Biochemist: The target is the Transcription regulator AsnC/Lrp ligand binding domain-containing protein from Nitrososphaerota, and the binder is a nanobody. Both are numbered sequentially along the chains shown.

Target sequence: MTIGYVAIHCDTGREVYVYERIADISNVKEASIVMGLYDIMCKIEAGTTKELEGTVMKVRKISHVQTTMTLLVL

Starting binder sequence: EVKLVESGGGLVQPGGSLRLSCAASGSLSSFLSVGWYRQTPGKQRDLVADILDDGDIEYGDSVKGRFTISRDNTKNTVYLQMNSLKPEDTAVYYCYGYIRGQPPYWGQGTQVTVSS

Predicted structure:
Amino acid sequence: MTIGYVAIHCDTGREVYVYERIADISNVKEASIVMGLYDIMCKIEAGTTKELEGTVMKVRKISHVQTTMTLLVL
Amino acid sequence: EVKLVESGGGLVQPGGSLRLSCAASGSLSSFLSVGWYRQTPGKQRDLVADILDDGDIEYGDSVKGRFTISRDNTKNTVYLQMNSLKPEDTAVYYCYGYIRGQPPYWGQGTQVTVSS
């Protein structure tokens, strides 16, 4: 089990759109719109690091996503 | 606190039209984005249309060209004109609004049924 937190910065005004698309991704276990440097924080749980990286790539391909930052849980 | 109330749903034949309204209890001009999602049983909500405070609009792929979103800030109301309706448009339609720094606001939903 590999766990990561992904912080997401998205186009202003498209936070709900991006959030709803993230909620469709099966490895995403939690997601919240947040206030701060980033706009959305989500938790990813995957069987392997390779699967976690694949999930992050799905997040990055969502329209209106600008940047992401991944923090792996040790 | 803002409340969103949808109206205009109902039963319509394929090829027909409906117009949904969403009345906001507060100033609509405070929203960074407003719009419509829809949900069928057992599925996640899907984007139908949203409109930003600067007028930028995005439609879901399955409704593009058939549905039109608009907003009237003087009436604090968001509209969804739905034309050329198909059975697959059958869903509960939710109005939403987003104000920076607040959780999104959602209406209670209005049922749209497209059936012959």

Every structure here is a computer model, and every effect on binding is a prediction drawn from such models, not a measurement. The first variant carries p.Asp56Ser, in CDR2. What does it do?

Structural biologist: Predicted binding is unchanged, so the starting sequence remains the working design. Asp56 forms a salt bridge with the target's Arg14, and Ser56 makes no steady contact. The loss may be tolerated because another binder acid, Asp50, also pairs with Arg14.

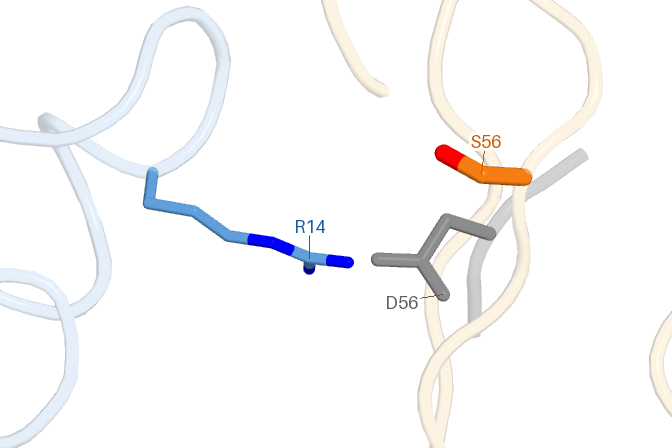
p.Asp56Ser beside target Arg14, with the old side chain in gray, the new one in orange and the target residue in blue. Here and below, any dashes link polar atoms that lie close in one sampled model; the text counts only contacts that most of the models share.

Biochemist: Next is p.Gly101Arg, in CDR3. How does a long, charged side chain fare there?

Structural biologist: The predicted effect is negative, and the working design stands. Gly101 only grazes the target's Met35, so little contact is at stake. With Arg101 the model no longer places the binder reliably. One plausible reason is size: arginine needs room that glycine does not.

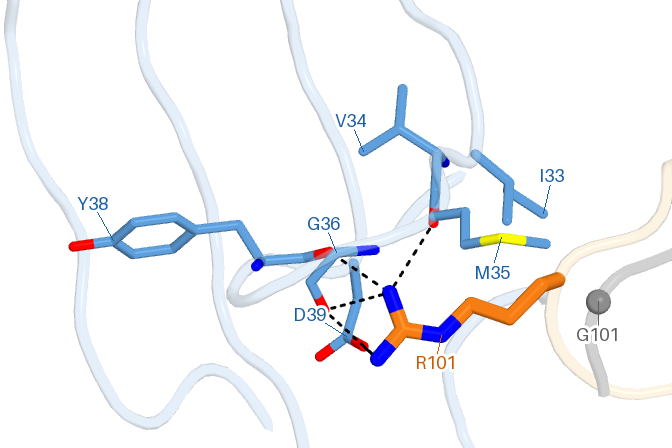
p.Gly101Arg near target residues Ile33, Val34, Met35, Gly36, Tyr38 and Asp39.

Biochemist: The next variant combines p.Asp50Trp + p.Glu58Gln + p.Pro104Trp, two substitutions in CDR2 and one in CDR3. What is the result?

Structural biologist: Predicted binding is strongly reduced, and the variant is dropped. In the working design, Asp50 pairs with Arg14, Glu58 hydrogen-bonds to His64, and Pro104 rests against Val16 and Ile33, all on the target. The variant has no dependable modelled pose, so none of the new contacts can be read. Losing the negative charge opposite Arg14 may contribute, but the three substitutions cannot be separated here.

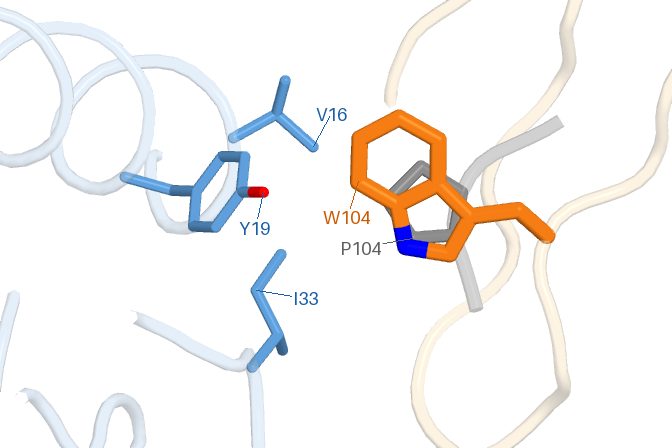
p.Pro104Trp near target residues Val16, Tyr19 and Ile33.

Biochemist: What about p.Arg100Ser, in CDR3?

Structural biologist: This one is computed to be unfavorable, so the working design is kept. The contacts don't explain why: Arg100 has no steady partner on the target in this model, and the serine variant's pose is too uncertain to interpret.

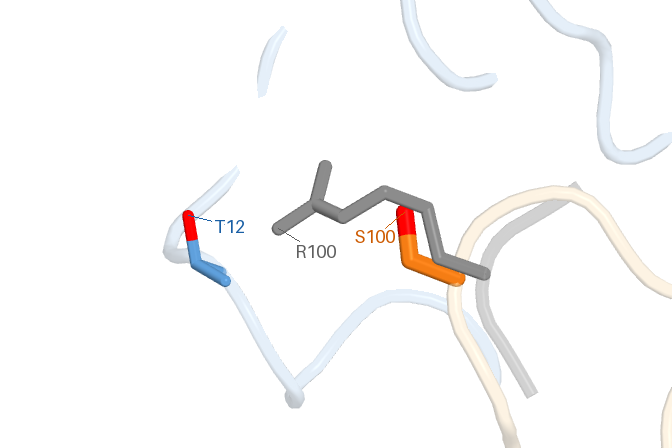
p.Arg100Ser near target Thr12.

Biochemist: Now p.Glu58Gln alone, in CDR2. Glutamine is close to glutamate in size but carries no charge. Does that matter?

Structural biologist: It is predicted to boost binding, and this variant becomes the working design. Glu58 hydrogen-bonds to the target's His64. Gln58 keeps that bond and also lies against Arg14 and Tyr17. A neutral side chain probably settles against the tyrosine ring at less cost than a charged one. The result also suggests that this substitution was not what harmed the earlier triple variant.

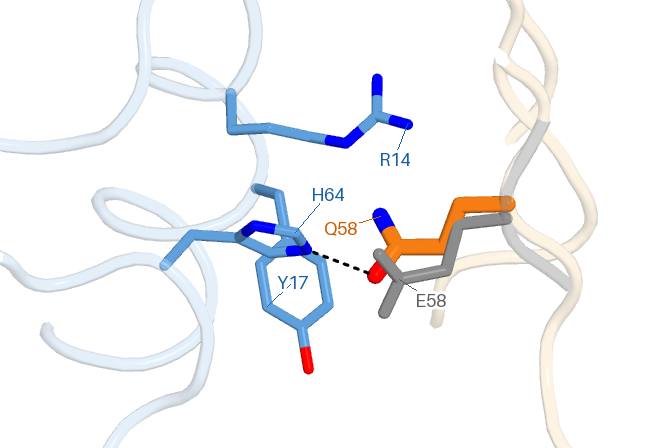
p.Glu58Gln near target residues Arg14, Tyr17 and His64.

Biochemist: On that new background comes p.Leu32Thr + p.Asp50Trp + p.Leu52Asp, one substitution in CDR1 and two in CDR2. What happens?

Structural biologist: Predicted binding falls sharply, and the working design is unchanged. Before the substitutions, Leu32 sits against the target's Thr12, Asp50 pairs with Arg14, and Leu52 covers Gly13 and Arg14. The variant gives no trustworthy pose. Two greasy side chains and one acid are lost together, which could well weaken the hold on this loop, but the blame cannot be divided among them.

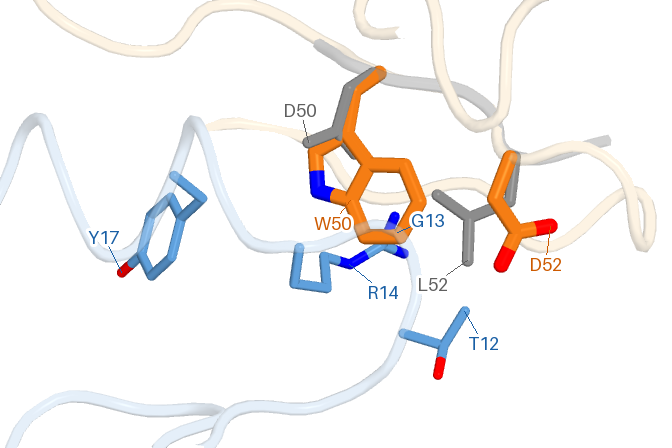
p.Asp50Trp and p.Leu52Asp near target residues Thr12, Gly13, Arg14 and Tyr17, with the variant laid onto the earlier design's pose.

Biochemist: p.Leu52Gly tests one of those positions by itself. What does it show?

Structural biologist: Binding is again predicted to be much weaker, and the variant is not carried forward. Leu52 lies over Gly13 and Arg14 of the target. Glycine has no side chain to do the same, and the model loses its confident placement. The likeliest reason is the missing hydrophobic bulk.

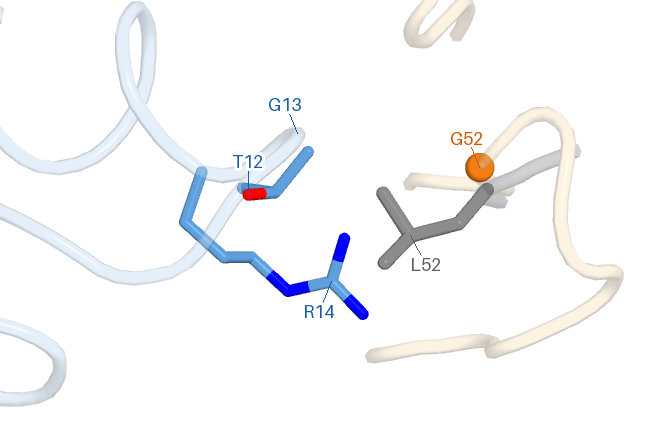
p.Leu52Gly near target residues Thr12, Gly13 and Arg14.

Biochemist: The next variant joins p.Ser33Thr in CDR1 with p.Ile99Thr + p.Gln102Phe in CDR3. How does it compare?

Structural biologist: Predicted binding is improved, and all three substitutions enter the working design. Thr33 keeps serine's hydrogen bond to the backbone of the target's Gly13. Positions 99 and 102 touch nothing steadily before or after. The listed contacts therefore don't account for the gain, and it belongs to the trio rather than to any one member.

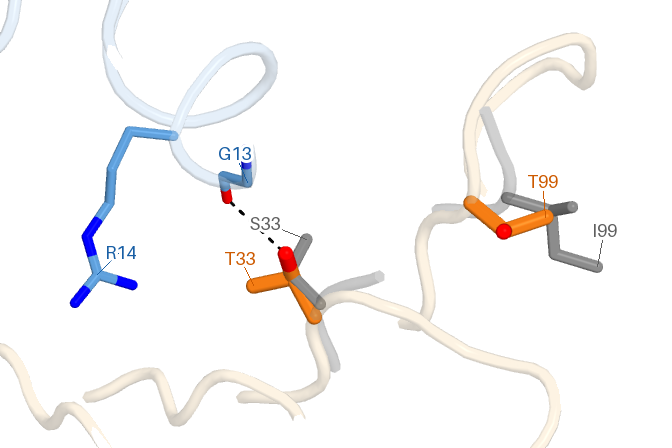
p.Ser33Thr and p.Ile99Thr near target residues Gly13 and Arg14.

Biochemist: Then p.Ile57Val in CDR2, together with p.Arg100Lys + p.Pro104Glu in CDR3. What is the prediction?

Structural biologist: Binding is predicted to be reduced, so the working design stays as it was. Val57 grazes Arg14 just as Ile57 does. Arg100, which now pairs with the target's Glu15, gives way to a lysine that reaches both Glu15 and Asp39. At 104, proline's contact with Val16 and Ile33 shrinks to a light touch from glutamate, and the binder's Trp106 loses its hold on Val16. A charge facing that greasy patch is a reasonable suspect, though the substitutions came together.

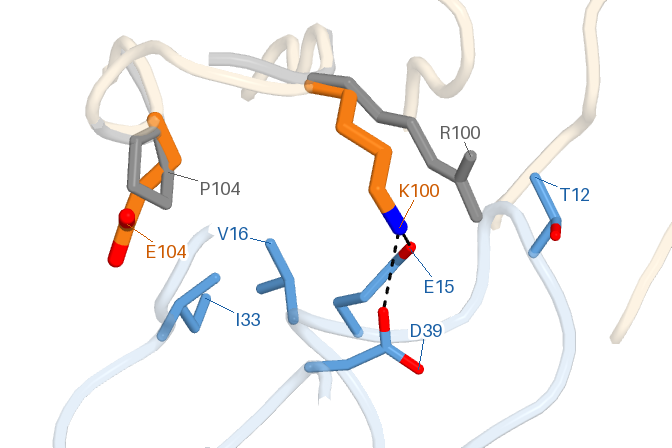
p.Arg100Lys and p.Pro104Glu near target residues Thr12, Glu15, Val16, Ile33 and Asp39.

Biochemist: Consider p.Asp50Ser in CDR2 with p.Tyr98Asn + p.Pro104Leu in CDR3. Where does that land?

Structural biologist: The predicted effect is strongly negative, and the variant is set aside. Asp50 pairs with Arg14, Tyr98 spreads over Glu15 and Val16, and Pro104 covers Val16 and Ile33. The new side chains have no reliable pose to compare. Serine's lack of charge and asparagine's lack of a ring may both hurt, but the model does not apportion the loss.

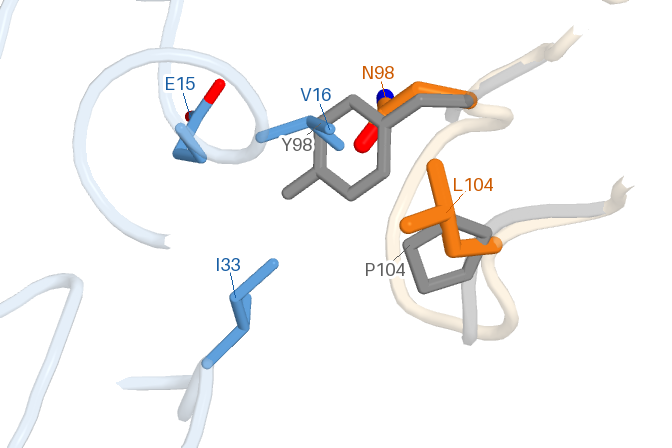
p.Tyr98Asn and p.Pro104Leu near target residues Glu15, Val16 and Ile33, with the variant laid onto the earlier design's pose.

Biochemist: Next, p.Thr33Asp in CDR1, p.Gln58Leu in CDR2 and p.Arg100Asp in CDR3, all at once. What comes of them?

Structural biologist: The combination is predicted to diminish binding severely, and the working design holds. Thr33 bonds to the backbone of Gly13, Gln58 contacts Tyr17 and hydrogen-bonds to His64, and Arg100 pairs with Glu15. No confident placement replaces these. Leucine cannot hydrogen-bond through its side chain, and an aspartate near Glu15 would set like charges against each other. Either could matter, and neither is isolated.

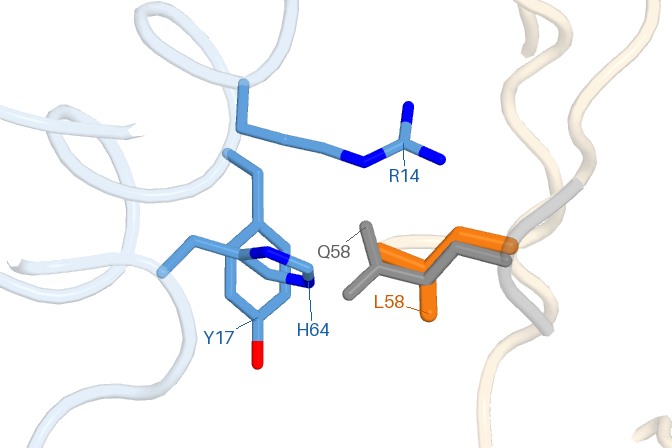
p.Gln58Leu near target residues Arg14, Tyr17 and His64.

Biochemist: p.Asp50Lys reverses the charge at a single CDR2 position. How does the model respond?

Structural biologist: Predicted binding is far weaker, and the substitution is rejected. Asp50's salt bridge with Arg14 disappears, and the binder takes up a different pose. There Lys50 forms salt bridges with the target's Glu20 and Asp24 and hydrogen-bonds to the backbone of Glu20. A positive charge would be expected to repel Arg14, which fits the move. The new salt bridges evidently don't make up for what is lost.

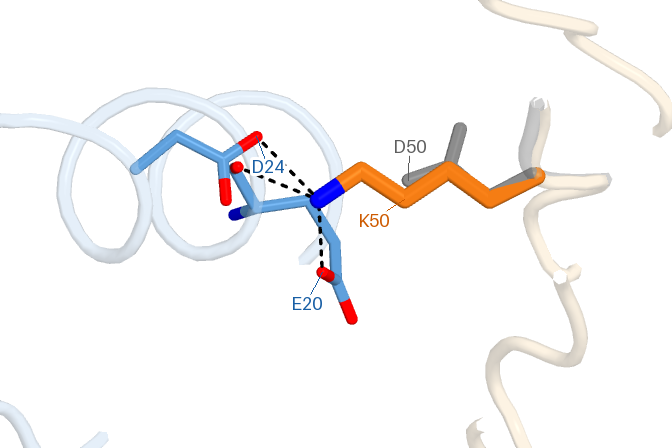
p.Asp50Lys near target residues Glu20 and Asp24, with the old binder laid onto the new pose.

Biochemist: Back to position 56 in CDR2, with p.Asp56Pro. What does proline do?

Structural biologist: It leaves predicted binding about where it was, so the working design is retained. Asp56 gives up its salt bridge, and Pro56 merely brushes Arg14. Meanwhile Gln58 comes to rest against Arg14, which may offset part of the loss.

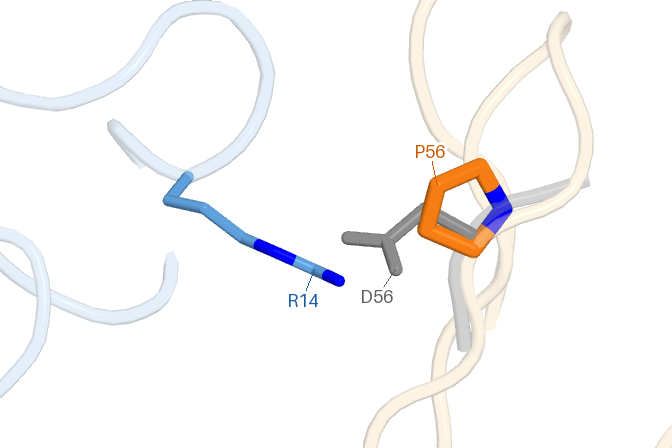
p.Asp56Pro near target Arg14.

Biochemist: p.Tyr96Phe, in CDR3, removes just a hydroxyl group. Is that enough to register?

Structural biologist: Yes, it is computed to be favorable, and Phe96 joins the working design. Tyr96 and Phe96 both sit against the target's Val16, and Gln58 also gains contact with Arg14. The less polar ring probably suits a valine better.

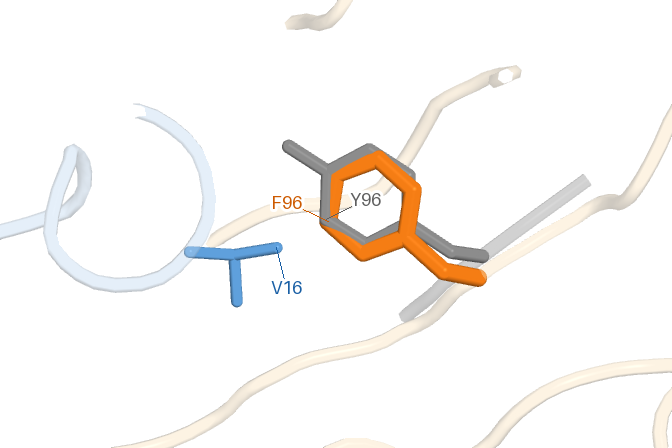
p.Tyr96Phe near target Val16.

Biochemist: What of p.Asp50Asn + p.Leu52Phe in CDR2, joined by p.Arg100Pro in CDR3?

Structural biologist: Predicted binding drops heavily, and nothing is carried forward. In the working design, Asp50 both touches and pairs with Arg14, Leu52 covers Gly13 and Arg14, and Arg100 now bridges to Glu15 and Asp39. The variant's pose is unreliable. Asparagine and proline each remove a charge that had an opposite partner, which may explain part of the loss; the share due to phenylalanine is unknown.

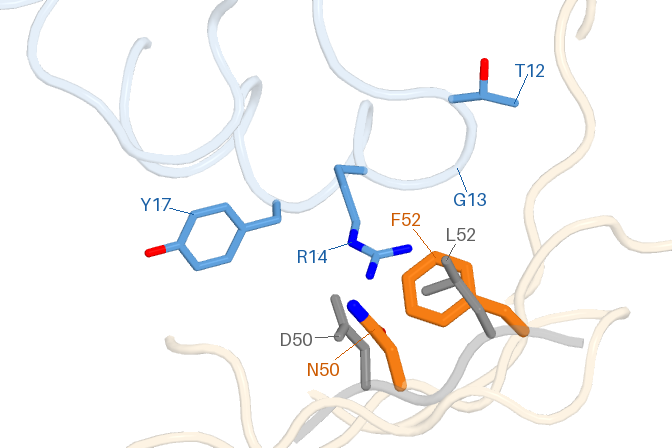
p.Leu52Phe and p.Asp50Asn near target residues Thr12, Gly13, Arg14 and Tyr17.

Biochemist: Position 56 again, this time p.Asp56Trp. Does a large aromatic side chain work there?

Structural biologist: Predicted binding is reduced, and aspartate stays. Trp56 has only marginal contact with Arg14 in place of the salt bridge. Serine and proline lose that bridge too without a predicted penalty, so tryptophan's bulk is the likelier problem.

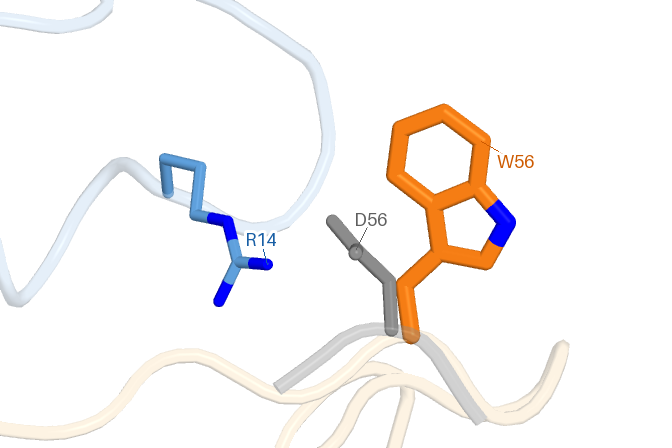
p.Asp56Trp near target Arg14.

Biochemist: And p.Tyr98Gly, in CDR3?

Structural biologist: It is predicted to cost a great deal of binding, so the working design keeps its tyrosine. Tyr98 lies across the target's Glu15 and Val16, while Gly98 has no steady contact. Losing the entire aromatic side chain is the simplest explanation.

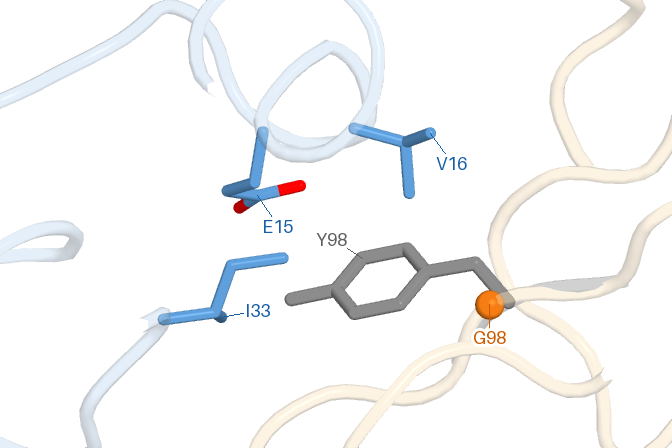
p.Tyr98Gly near target residues Glu15, Val16 and Ile33.

Biochemist: Which design is the overall best, then, and how does it differ from the start?

Structural biologist: It is the one carrying p.Ser33Thr + p.Glu58Gln + p.Tyr96Phe + p.Ile99Thr + p.Gln102Phe. Its predicted binding is far better than the starting design's, although confidence in the modelled interface is only moderate.

Final binder sequence: EVKLVESGGGLVQPGGSLRLSCAASGSLSSFLTVGWYRQTPGKQRDLVADILDDGDIQYGDSVKGRFTISRDNTKNTVYLQMNSLKPEDTAVYYCFGYTRGFPPYWGQGTQVTVSS

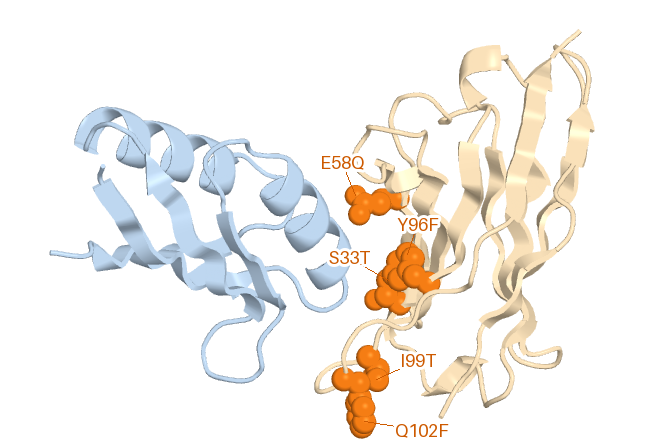
The whole final complex, with the target in pale blue, the binder in pale orange and the side chains that differ from the start as orange spheres.

Biochemist: What does this target want from a binder?

Structural biologist: The predictions favor an acid at 50 to meet the target's Arg14. Lysine alone is strongly unfavorable there, and tryptophan, serine and asparagine appear only in combinations that fail. Position 52 favors leucine over Gly13 and Arg14: glycine alone is very costly, while aspartate and phenylalanine were never isolated. Position 58 favors a neutral, polar glutamine, which reaches His64, Tyr17 and Arg14.

Biochemist: And the CDR3 side?

Structural biologist: Around Val16, the predictions favor aromatic rings: phenylalanine at 96 and tyrosine at 98. Proline at 104 also covers Val16 and Ile33, and no variant replacing it does better, though each carried other substitutions. Arginine at 100 suits the acidic Glu15 and Asp39; serine alone is unfavorable, even though the starting model showed no contact to explain it. Glycine at 101 is best not swapped for arginine.

Biochemist: Where is there freedom?

Structural biologist: Position 56 accepts aspartate, serine or proline about equally, but not tryptophan. Threonine at 33 keeps the bond to Gly13's backbone, yet its benefit can't be separated from the changes at 99 and 102. In short, the predictions favor keeping an acid on Arg14, leucine over the neighboring loop and rings on Val16, and avoiding bulk or reversed charge where those contacts form.